Side-chain requirements for a minibinder against a TNase-like domain

A surface that mixes exposed nonpolar groups with charged ones poses two problems at once: a binder must shield the former from water without stranding the latter away from a partner. The site considered here, formed by helices and loops of a TNase-like domain-containing protein from Acidimicrobiia, is such a surface. All structures and effects on binding described below are computed predictions, not measurements.

The target sequence is: MTAPTAGPVEANAVVDFVVDGDTIDVIVDGREERVRLTGIDTPELARRDTGATAECFGEEATAFTTSLLPIGTPVRLERDVEGRDDYGRLLAYVYRADDGIFVNYEIVRQGYALPLTIPPNVTFSELMVDAARAAEADDAGLWSACAG

The starting design, a 94-residue minibinder, is: SLEELIEEIKDLIELFKEGGSGEDQYKKFKKVMRTIREVLKSSEDLSEKDKLRIKVYANEFYKDFYNSRSSFSDEEEEDYKDFIRFLERIARRR

Co-folded model of the target and the binder:
Amino acid sequence: MTAPTAGPVEANAVVDFVVDGDTIDVIVDGREERVRLTGIDTPELARRDTGATAECFGEEATAFTTSLLPIGTPVRLERDVEGRDDYGRLLAYVYRADDGIFVNYEIVRQGYALPLTIPPNVTFSELMVDAARAAEADDAGLWSACAG
Amino acid sequence: SLEELIEEIKDLIELFKEGGSGEDQYKKFKKVMRTIREVLKSSEDLSEKDKLRIKVYANEFYKDFYNSRSSFSDEEEEDYKDFIRFLERIARRR
């Protein structure tokens, strides 16, 4: 599968809910699926059930992903080599259907995530590193808010 | 500087991709990794921005390792994986 270009692409899913910055729920073929956005890692939200504290910029990352992917947004999900993680979540690159925006890339480029490469899913790892370097150069998002 | 050491590692990885590792080149690679490890272990004053940078470097090294893994012996592969894990731990240090 190749990365889509700018402009509309054929949807294969619809956004149902944004769980956090790198995790969304979608409807695909009438089934609810949880999607982990491949290649990126957003700061974590606080978790009362585990006692985990929020990471800097976690709520901001969730809000940003929600702004890109409101409930009902048609999207194209593209897999890399492995399509599911050990928890059964779909691993996907997510593109907005109406304009082709590469959502995974945009989250990193605007400073809401860092790259996260987990082989064998490495197709866009260099693109994500380049996005992070550009976001750092711009002091975007977490690069300014969490730098000190 | 840390950036210079990281660029040296990247240059060495590119040589490995072109024709595999020479024993002398791999020994240099190990020394640079060890030096970075020592610098970071002793550094109590890493800025939060430096920790974010280290996360990005670790991700890039994991990609580079994966792309060139056929050039490493099993021992060399484990050394490189251990280095990547070390960087990730330092990046998460408070």
């Amino acid at each position: 599968m190749t990365a889509p270009t700018a402009g509309p692409v054929e949807a294969n899913a619809v956004v149902d809910f944004v769980v956090d910055g790198d995790t969304i729920d979608v409807i695909v073929d009438g089934r609810e699926e949880r999607v982990r956005l491949t290649g990126i890692d957003t700061p974590e939200l606080a978790r009362r059930d585990t006692g985990a504290t929020a990471e800097c910029f976690g709520e901001e990352a969730t809000a940003f992903t929600t702004s890109l992917l409101p409930i009902g947004t048609p999207v194209r999900l593209e897999r890399d080599v492995e399509g599911r993680d050990d928890y059964g979540r779909l691993l996907a690159y997510v593109y907005r259907a109406d304009d082709g925006i590469f959502v995974n890339y945009e989250i990193v480029r605007q400073g809401y995530a860092l790259p996260l490469t987990i082989p064998p899913n490495v197709t866009f790892s260099e693109l994500m590193v380049d996005a992070a370097r550009a976001a750092e150069a711009d002091d975007a998002g977490l690069w300014s808010a969490c730098a000190g | 500087s840390l950036e210079e050491l990281i660029e040296e590692i990247k240059d060495l990885i590119e040589l490995f991709k072109e024709g595999g590792s020479g024993e002398d080149q791999y020994k240099k690679f190990k020394k640079v990794m060890r030096t970075i490890r020592e610098v970071l272990k002793s550094s109590e004053d890493l800025s939060e921005k430096d920790k974010l940078r280290i996360k990005v470097y670790a991700n890039e090294f994991y990609k580079d390792f994966y792309n060139s893994r056929s050039s490493f012996s099993d021992e060399e592969e484990e050394d490189y994986k251990d280095f990547i894990r070390f960087l990730e731990r330092i990046a998460r240090r408070r």

The binder lays its third helix across the site. The early turns lie by the target's Asp139, Leu142 and Trp143, the middle passes Val129 and Arg133, and the far end reaches a target loop bearing Pro119 and Pro120. Each variant is made from, and compared with, the best design at that point, called the current lead. All mutations are in the binder.

1. Tyr66→Trp is predicted to diminish binding. At the far end of helix 3, the tyrosine rests against the target's Pro119, Pro120 and Val122, a familiar pairing of an aromatic ring with proline rings. With tryptophan, the binder cannot be placed reliably, so its new contacts are unknown. The larger indole may fit this loop poorly.

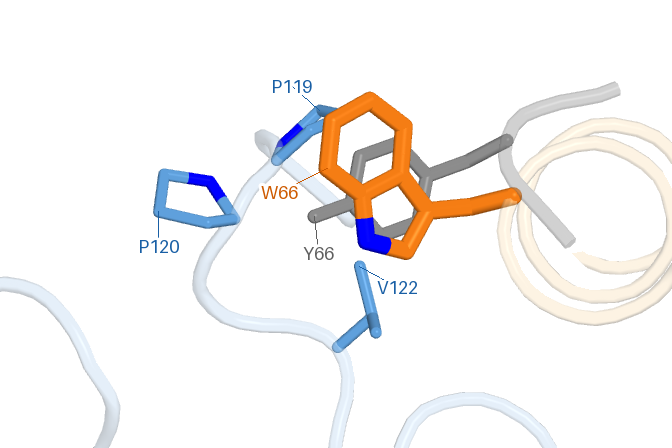
Tyr66→Trp beside target Pro119, Pro120 and Val122, with the old side chain in gray, the new one in orange and target residues in blue. Here and below, any dashes link polar atoms that lie close in one sampled model; the text counts only contacts that most of the models share.

2. Leu52→Glu also diminishes predicted binding. The leucine, early in helix 3, covers the target's Leu142 and Trp143. The variant yields no dependable bound arrangement, but a likely cost is that of stripping water from a carboxylate and holding it against a nonpolar patch.

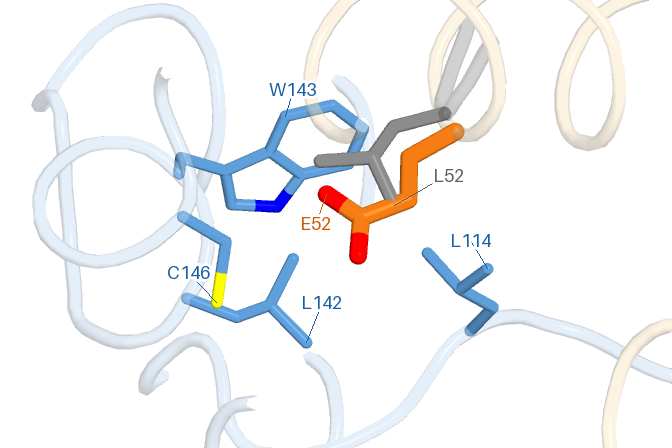
Leu52→Glu with target Leu114, Leu142, Trp143 and Cys146.

3. With Lys49→Met, binding is expected to diminish. This lysine, near the start of helix 3, forms a salt bridge with target Asp139 and lies along Trp143 and Ala147. Methionine offers a similarly flexible chain without the charge. Its position is uncertain, but the result suggests that nonpolar contact alone cannot replace the ion pair.

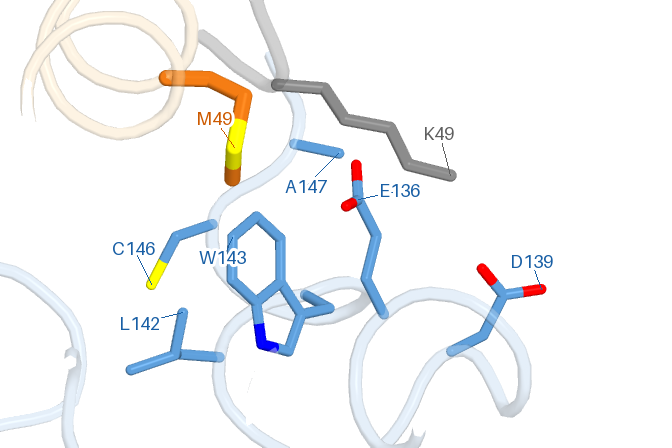
Lys49→Met among target Glu136, Asp139, Leu142, Trp143, Cys146 and Ala147.

4. The mutation Arg53→Lys is predicted to diminish binding. One turn further along the helix, the arginine leans on target Glu136 and forms a salt bridge with it. Lysine keeps the charge, yet the modelled complex is poorly defined. Arginine's longer reach and flat guanidinium group, which can hydrogen-bond across a carboxylate, may therefore matter beyond charge alone.

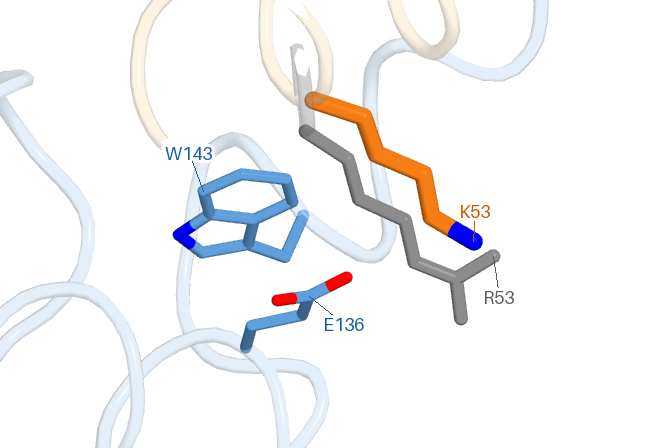
Arg53→Lys next to target Glu136 and Trp143.

5. For Glu60→Gln, the prediction is diminished binding. The glutamate, midway along helix 3, touches target Val129 and pairs with Arg133. Glutamine has nearly the same shape but is neutral. Loss of the salt bridge is the simplest inference, although the variant's geometry is too uncertain to confirm it.

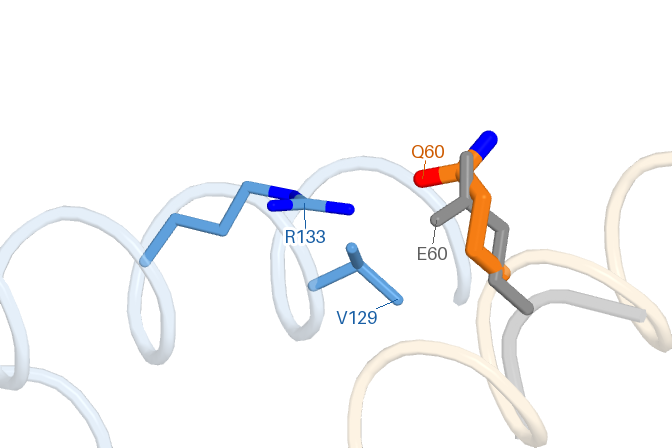
Glu60→Gln facing target Val129 and Arg133.

6. Lys49→Arg is predicted to boost binding, and this variant becomes the current lead. The arginine keeps the lysine's bridge to target Asp139 and its contact with Ala147, while adding a bridge to Glu136 and a hydrogen bond to the Trp143 backbone. Elsewhere, binder Val56 meets target Ala132, and binder Asn59 bonds to the backbone of target Pro115. Taken with the methionine result, this suggests that position 49 needs a positive charge and profits from a group broad enough to span neighboring acceptors.

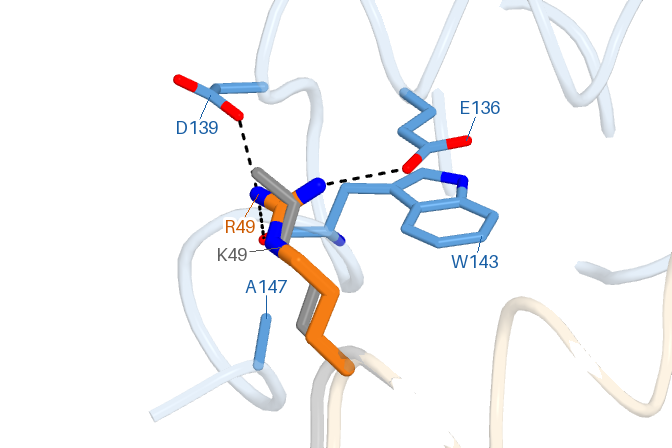
Lys49→Arg with target Glu136, Asp139, Trp143 and Ala147.

7. Leu52→Met boosts computed binding and is carried forward. In the current lead, the leucine touches target Leu114, Leu142 and Trp143, and methionine touches the same residues. The difference appears nearby, where binder Arg49 and Arg53 now settle against target Trp143. An unbranched, flexible chain may cover the patch while letting its neighbors fit more closely.

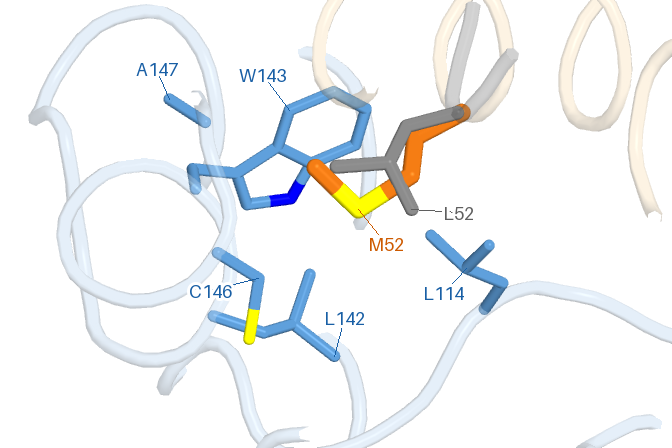
Leu52→Met amid target Leu114, Leu142, Trp143, Cys146 and Ala147.

8. With Glu60→Arg, predicted binding diminishes. The arginine stays against target Val129 and finds a salt bridge with Asp130, but it puts a positive charge beside Arg133, the glutamate's former partner. Binder Arg49 also loses a hydrogen bond to the target's Glu136 backbone, and binder Arg53 and Tyr57 part from target Trp143 and Arg133, respectively. As with glutamine, the result points to a need for negative charge here.

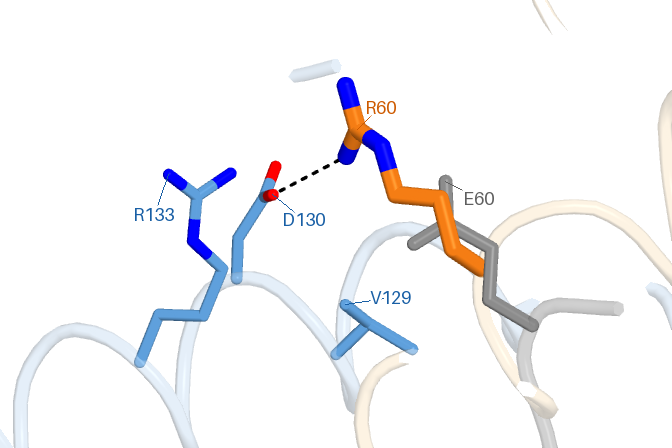
Glu60→Arg near target Val129, Asp130 and Arg133.

9. Tyr66→Val is expected to diminish binding. The current lead's tyrosine spans target Pro119 and Pro120, whereas valine reaches only Pro119, and binder Asn59 loses its packing against target Thr117. New contacts from binder Lys63 to target Glu126 and from binder Arg93 to target Glu55 evidently do not compensate. Since both a larger and a smaller residue fare worse, tyrosine seems well sized for this loop.

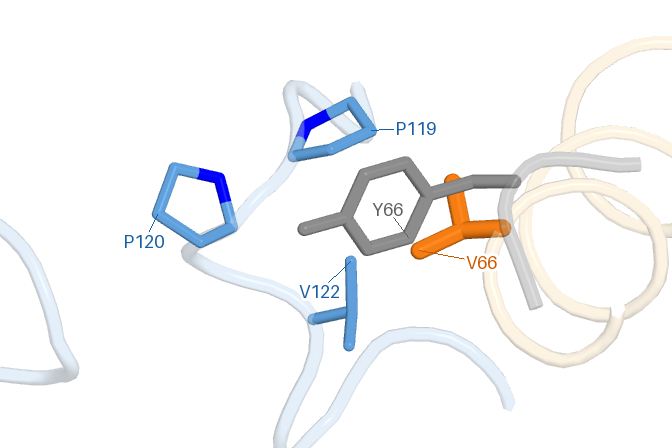
Tyr66→Val alongside target Pro119, Pro120 and Val122.

10. Met52→Phe is predicted to diminish binding sharply. Methionine nestles among target Leu114, Leu142 and Trp143, whereas the phenylalanine variant has no trustworthy placement. Hydrophobicity alone appears insufficient: a rigid ring probably cannot adapt to a space that accepts leucine and favors methionine.

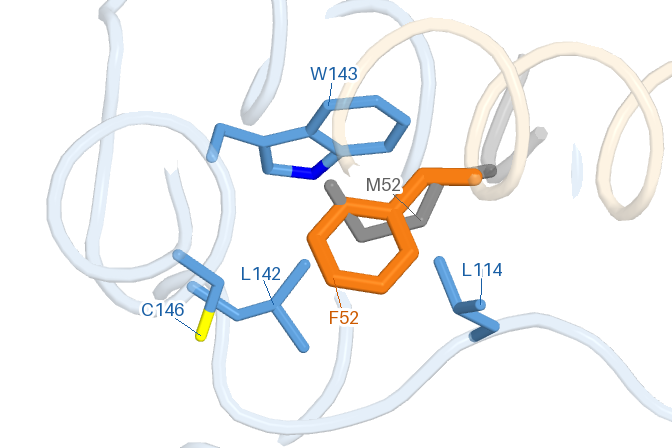
Met52→Phe with target Leu114, Leu142, Trp143 and Cys146.

11. For Tyr57→Glu, computed binding diminishes. This helix 3 tyrosine lies against target Arg133, and glutamate exchanges that contact for a salt bridge. The contacts alone do not explain the decline. Possibly an ion pair adds little when the target arginine already has binder Glu60 as a partner, while the ring's cover is missed.

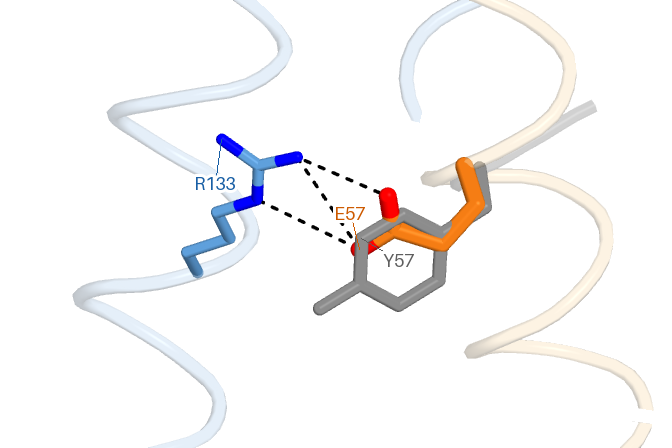
Tyr57→Glu beside target Arg133.

12. Glu48→Phe greatly diminishes predicted binding. The glutamate sits at the start of helix 3, on the rim of the interface, touching target Ala147. No reliable complex emerges for the variant, and so modest a contact does not account for so large a loss. A bulky ring may crowd the adjacent target loop.

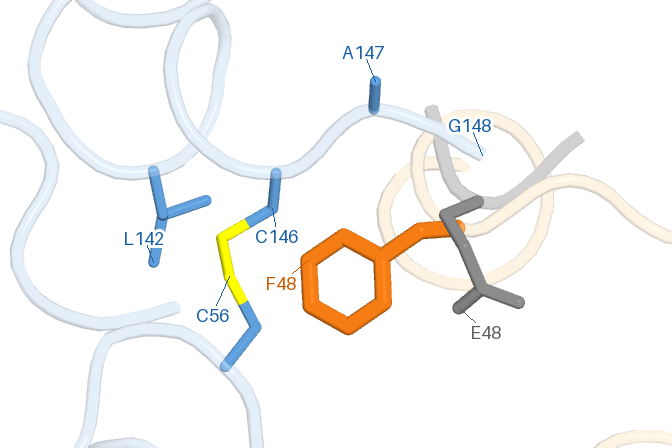
Glu48→Phe near target Cys56, Leu142, Cys146, Ala147 and Gly148.

13. The mutation Asn59→Ala is predicted to boost binding and joins the current lead. In the middle of helix 3, the asparagine lies along target Pro115, Leu116 and Thr117, hydrogen-bonding to the backbone of Pro115 and Thr117. Alanine retains contact with Pro115 and bonds to Thr117 through its own backbone. Binder Met52 and Val56 gain contact with target Ala147 and Arg133, respectively, and binder Arg93 bonds to the backbone of target Cys56. A small, helix-favoring residue may seat the helix better, outweighing side-chain hydrogen bonds that must compete with water.

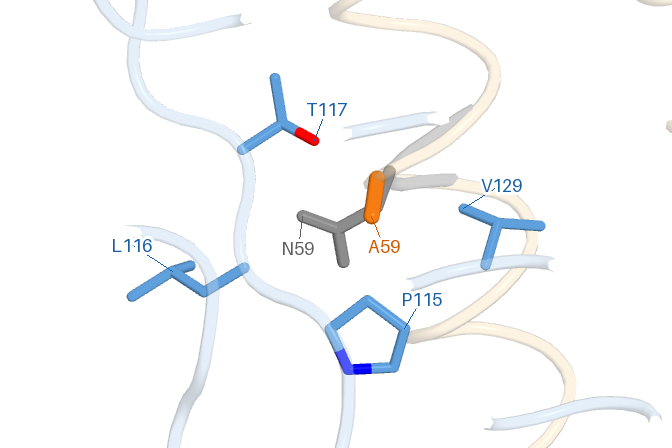
Asn59→Ala with target Pro115, Leu116, Thr117 and Val129.

14. With Leu40→Lys, predicted binding is boosted, and the mutation is retained. Position 40 lies in helix 2, and neither residue makes lasting contact with the target. The only interface changes are losses, of binder Arg49 packing against target Trp143 and of binder Tyr57 against target Arg133. These leave the gain unexplained, though an effect on the binder's own fold or charge is possible.

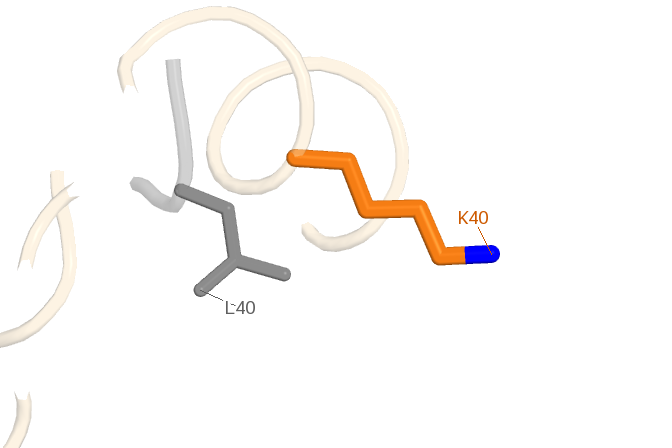
Leu40→Lys, with no target residue near enough to be shown.

15. Lys55→Gln and Glu78→Lys together are predicted to boost binding, and both enter the current lead. In helix 3, Gln55 replaces the lysine's salt bridge to target Asp41 with a hydrogen bond, stays against Leu114 and adds a bond to the Pro115 backbone. Position 78, in helix 4, has no persistent target contact before or after. Binder Lys63 gains contact with target Val122, and binder Lys17 no longer sits near the like charge of target Arg133, although binder Arg93 loses its bond to target Cys56. An amide plausibly suits this mix of side-chain and backbone partners, but neither mutation can be credited separately.

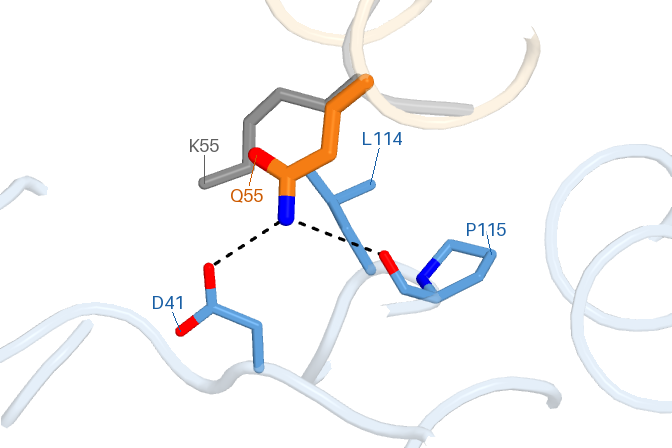
Lys55→Gln among target Asp41, Leu114 and Pro115.

16. Glu48→Lys leaves predicted binding essentially unchanged and is not adopted. The glutamate now only grazes target Cys146 and Ala147, while lysine rests on Ala147. Binder Tyr57 regains target Arg133, and binder Tyr62 loses target Pro119. This rim position seems to tolerate either charge on a flexible chain, which suggests that phenylalanine's bulk or nonpolar character is behind its poor result.

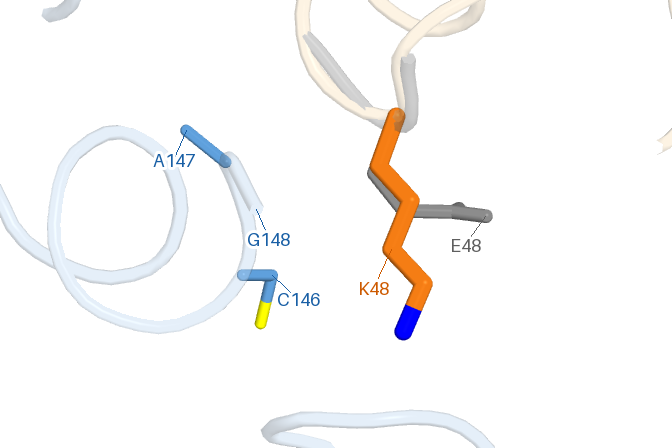
Glu48→Lys next to target Cys146, Ala147 and Gly148.

The best design overall is variant 15, which carries Leu40→Lys, Lys49→Arg, Leu52→Met, Lys55→Gln, Asn59→Ala and Glu78→Lys. It is predicted to bind far better than the starting design, and its interface is modelled with confidence.

Its sequence is: SLEELIEEIKDLIELFKEGGSGEDQYKKFKKVMRTIREVKKSSEDLSERDKMRIQVYAAEFYKDFYNSRSSFSDEEEKDYKDFIRFLERIARRR

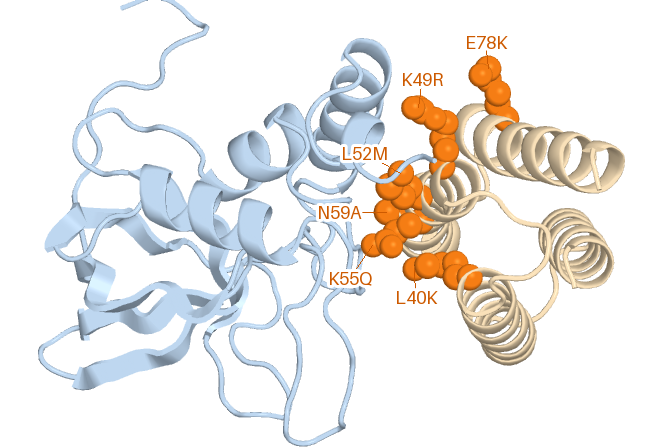
The whole final complex, with the target in pale blue, the binder in pale orange and side chains that differ from the start as orange spheres.

Against this target, the predictions favor a helix whose face changes chemistry along its length. At one end, arginines at binder positions 49 and 53 engage the acidic patch of target Glu136 and Asp139, while a flexible methionine at 52 joins binder Val56 around target Trp143. In the middle, they favor a small residue at 59 against target Pro115, an acid at 60 opposite target Arg133, and tyrosine over glutamate at 57. At the far end, tyrosine at 66 covers the target's proline loop, supported by binder Tyr62 and Lys63. Glutamine at 55 is favored only as tested, alongside Lys78, and the benefit of Lys40 has no clear structural explanation.

The predictions argue against a charge or a rigid ring at 52, phenylalanine at the otherwise tolerant position 48, removal of the charge at 49, lysine at 53, a neutral or positive residue at 60, and either tryptophan or valine at 66. A new salt bridge is not in itself a gain: the favored side chains appear to match the local shape as well as the local charge.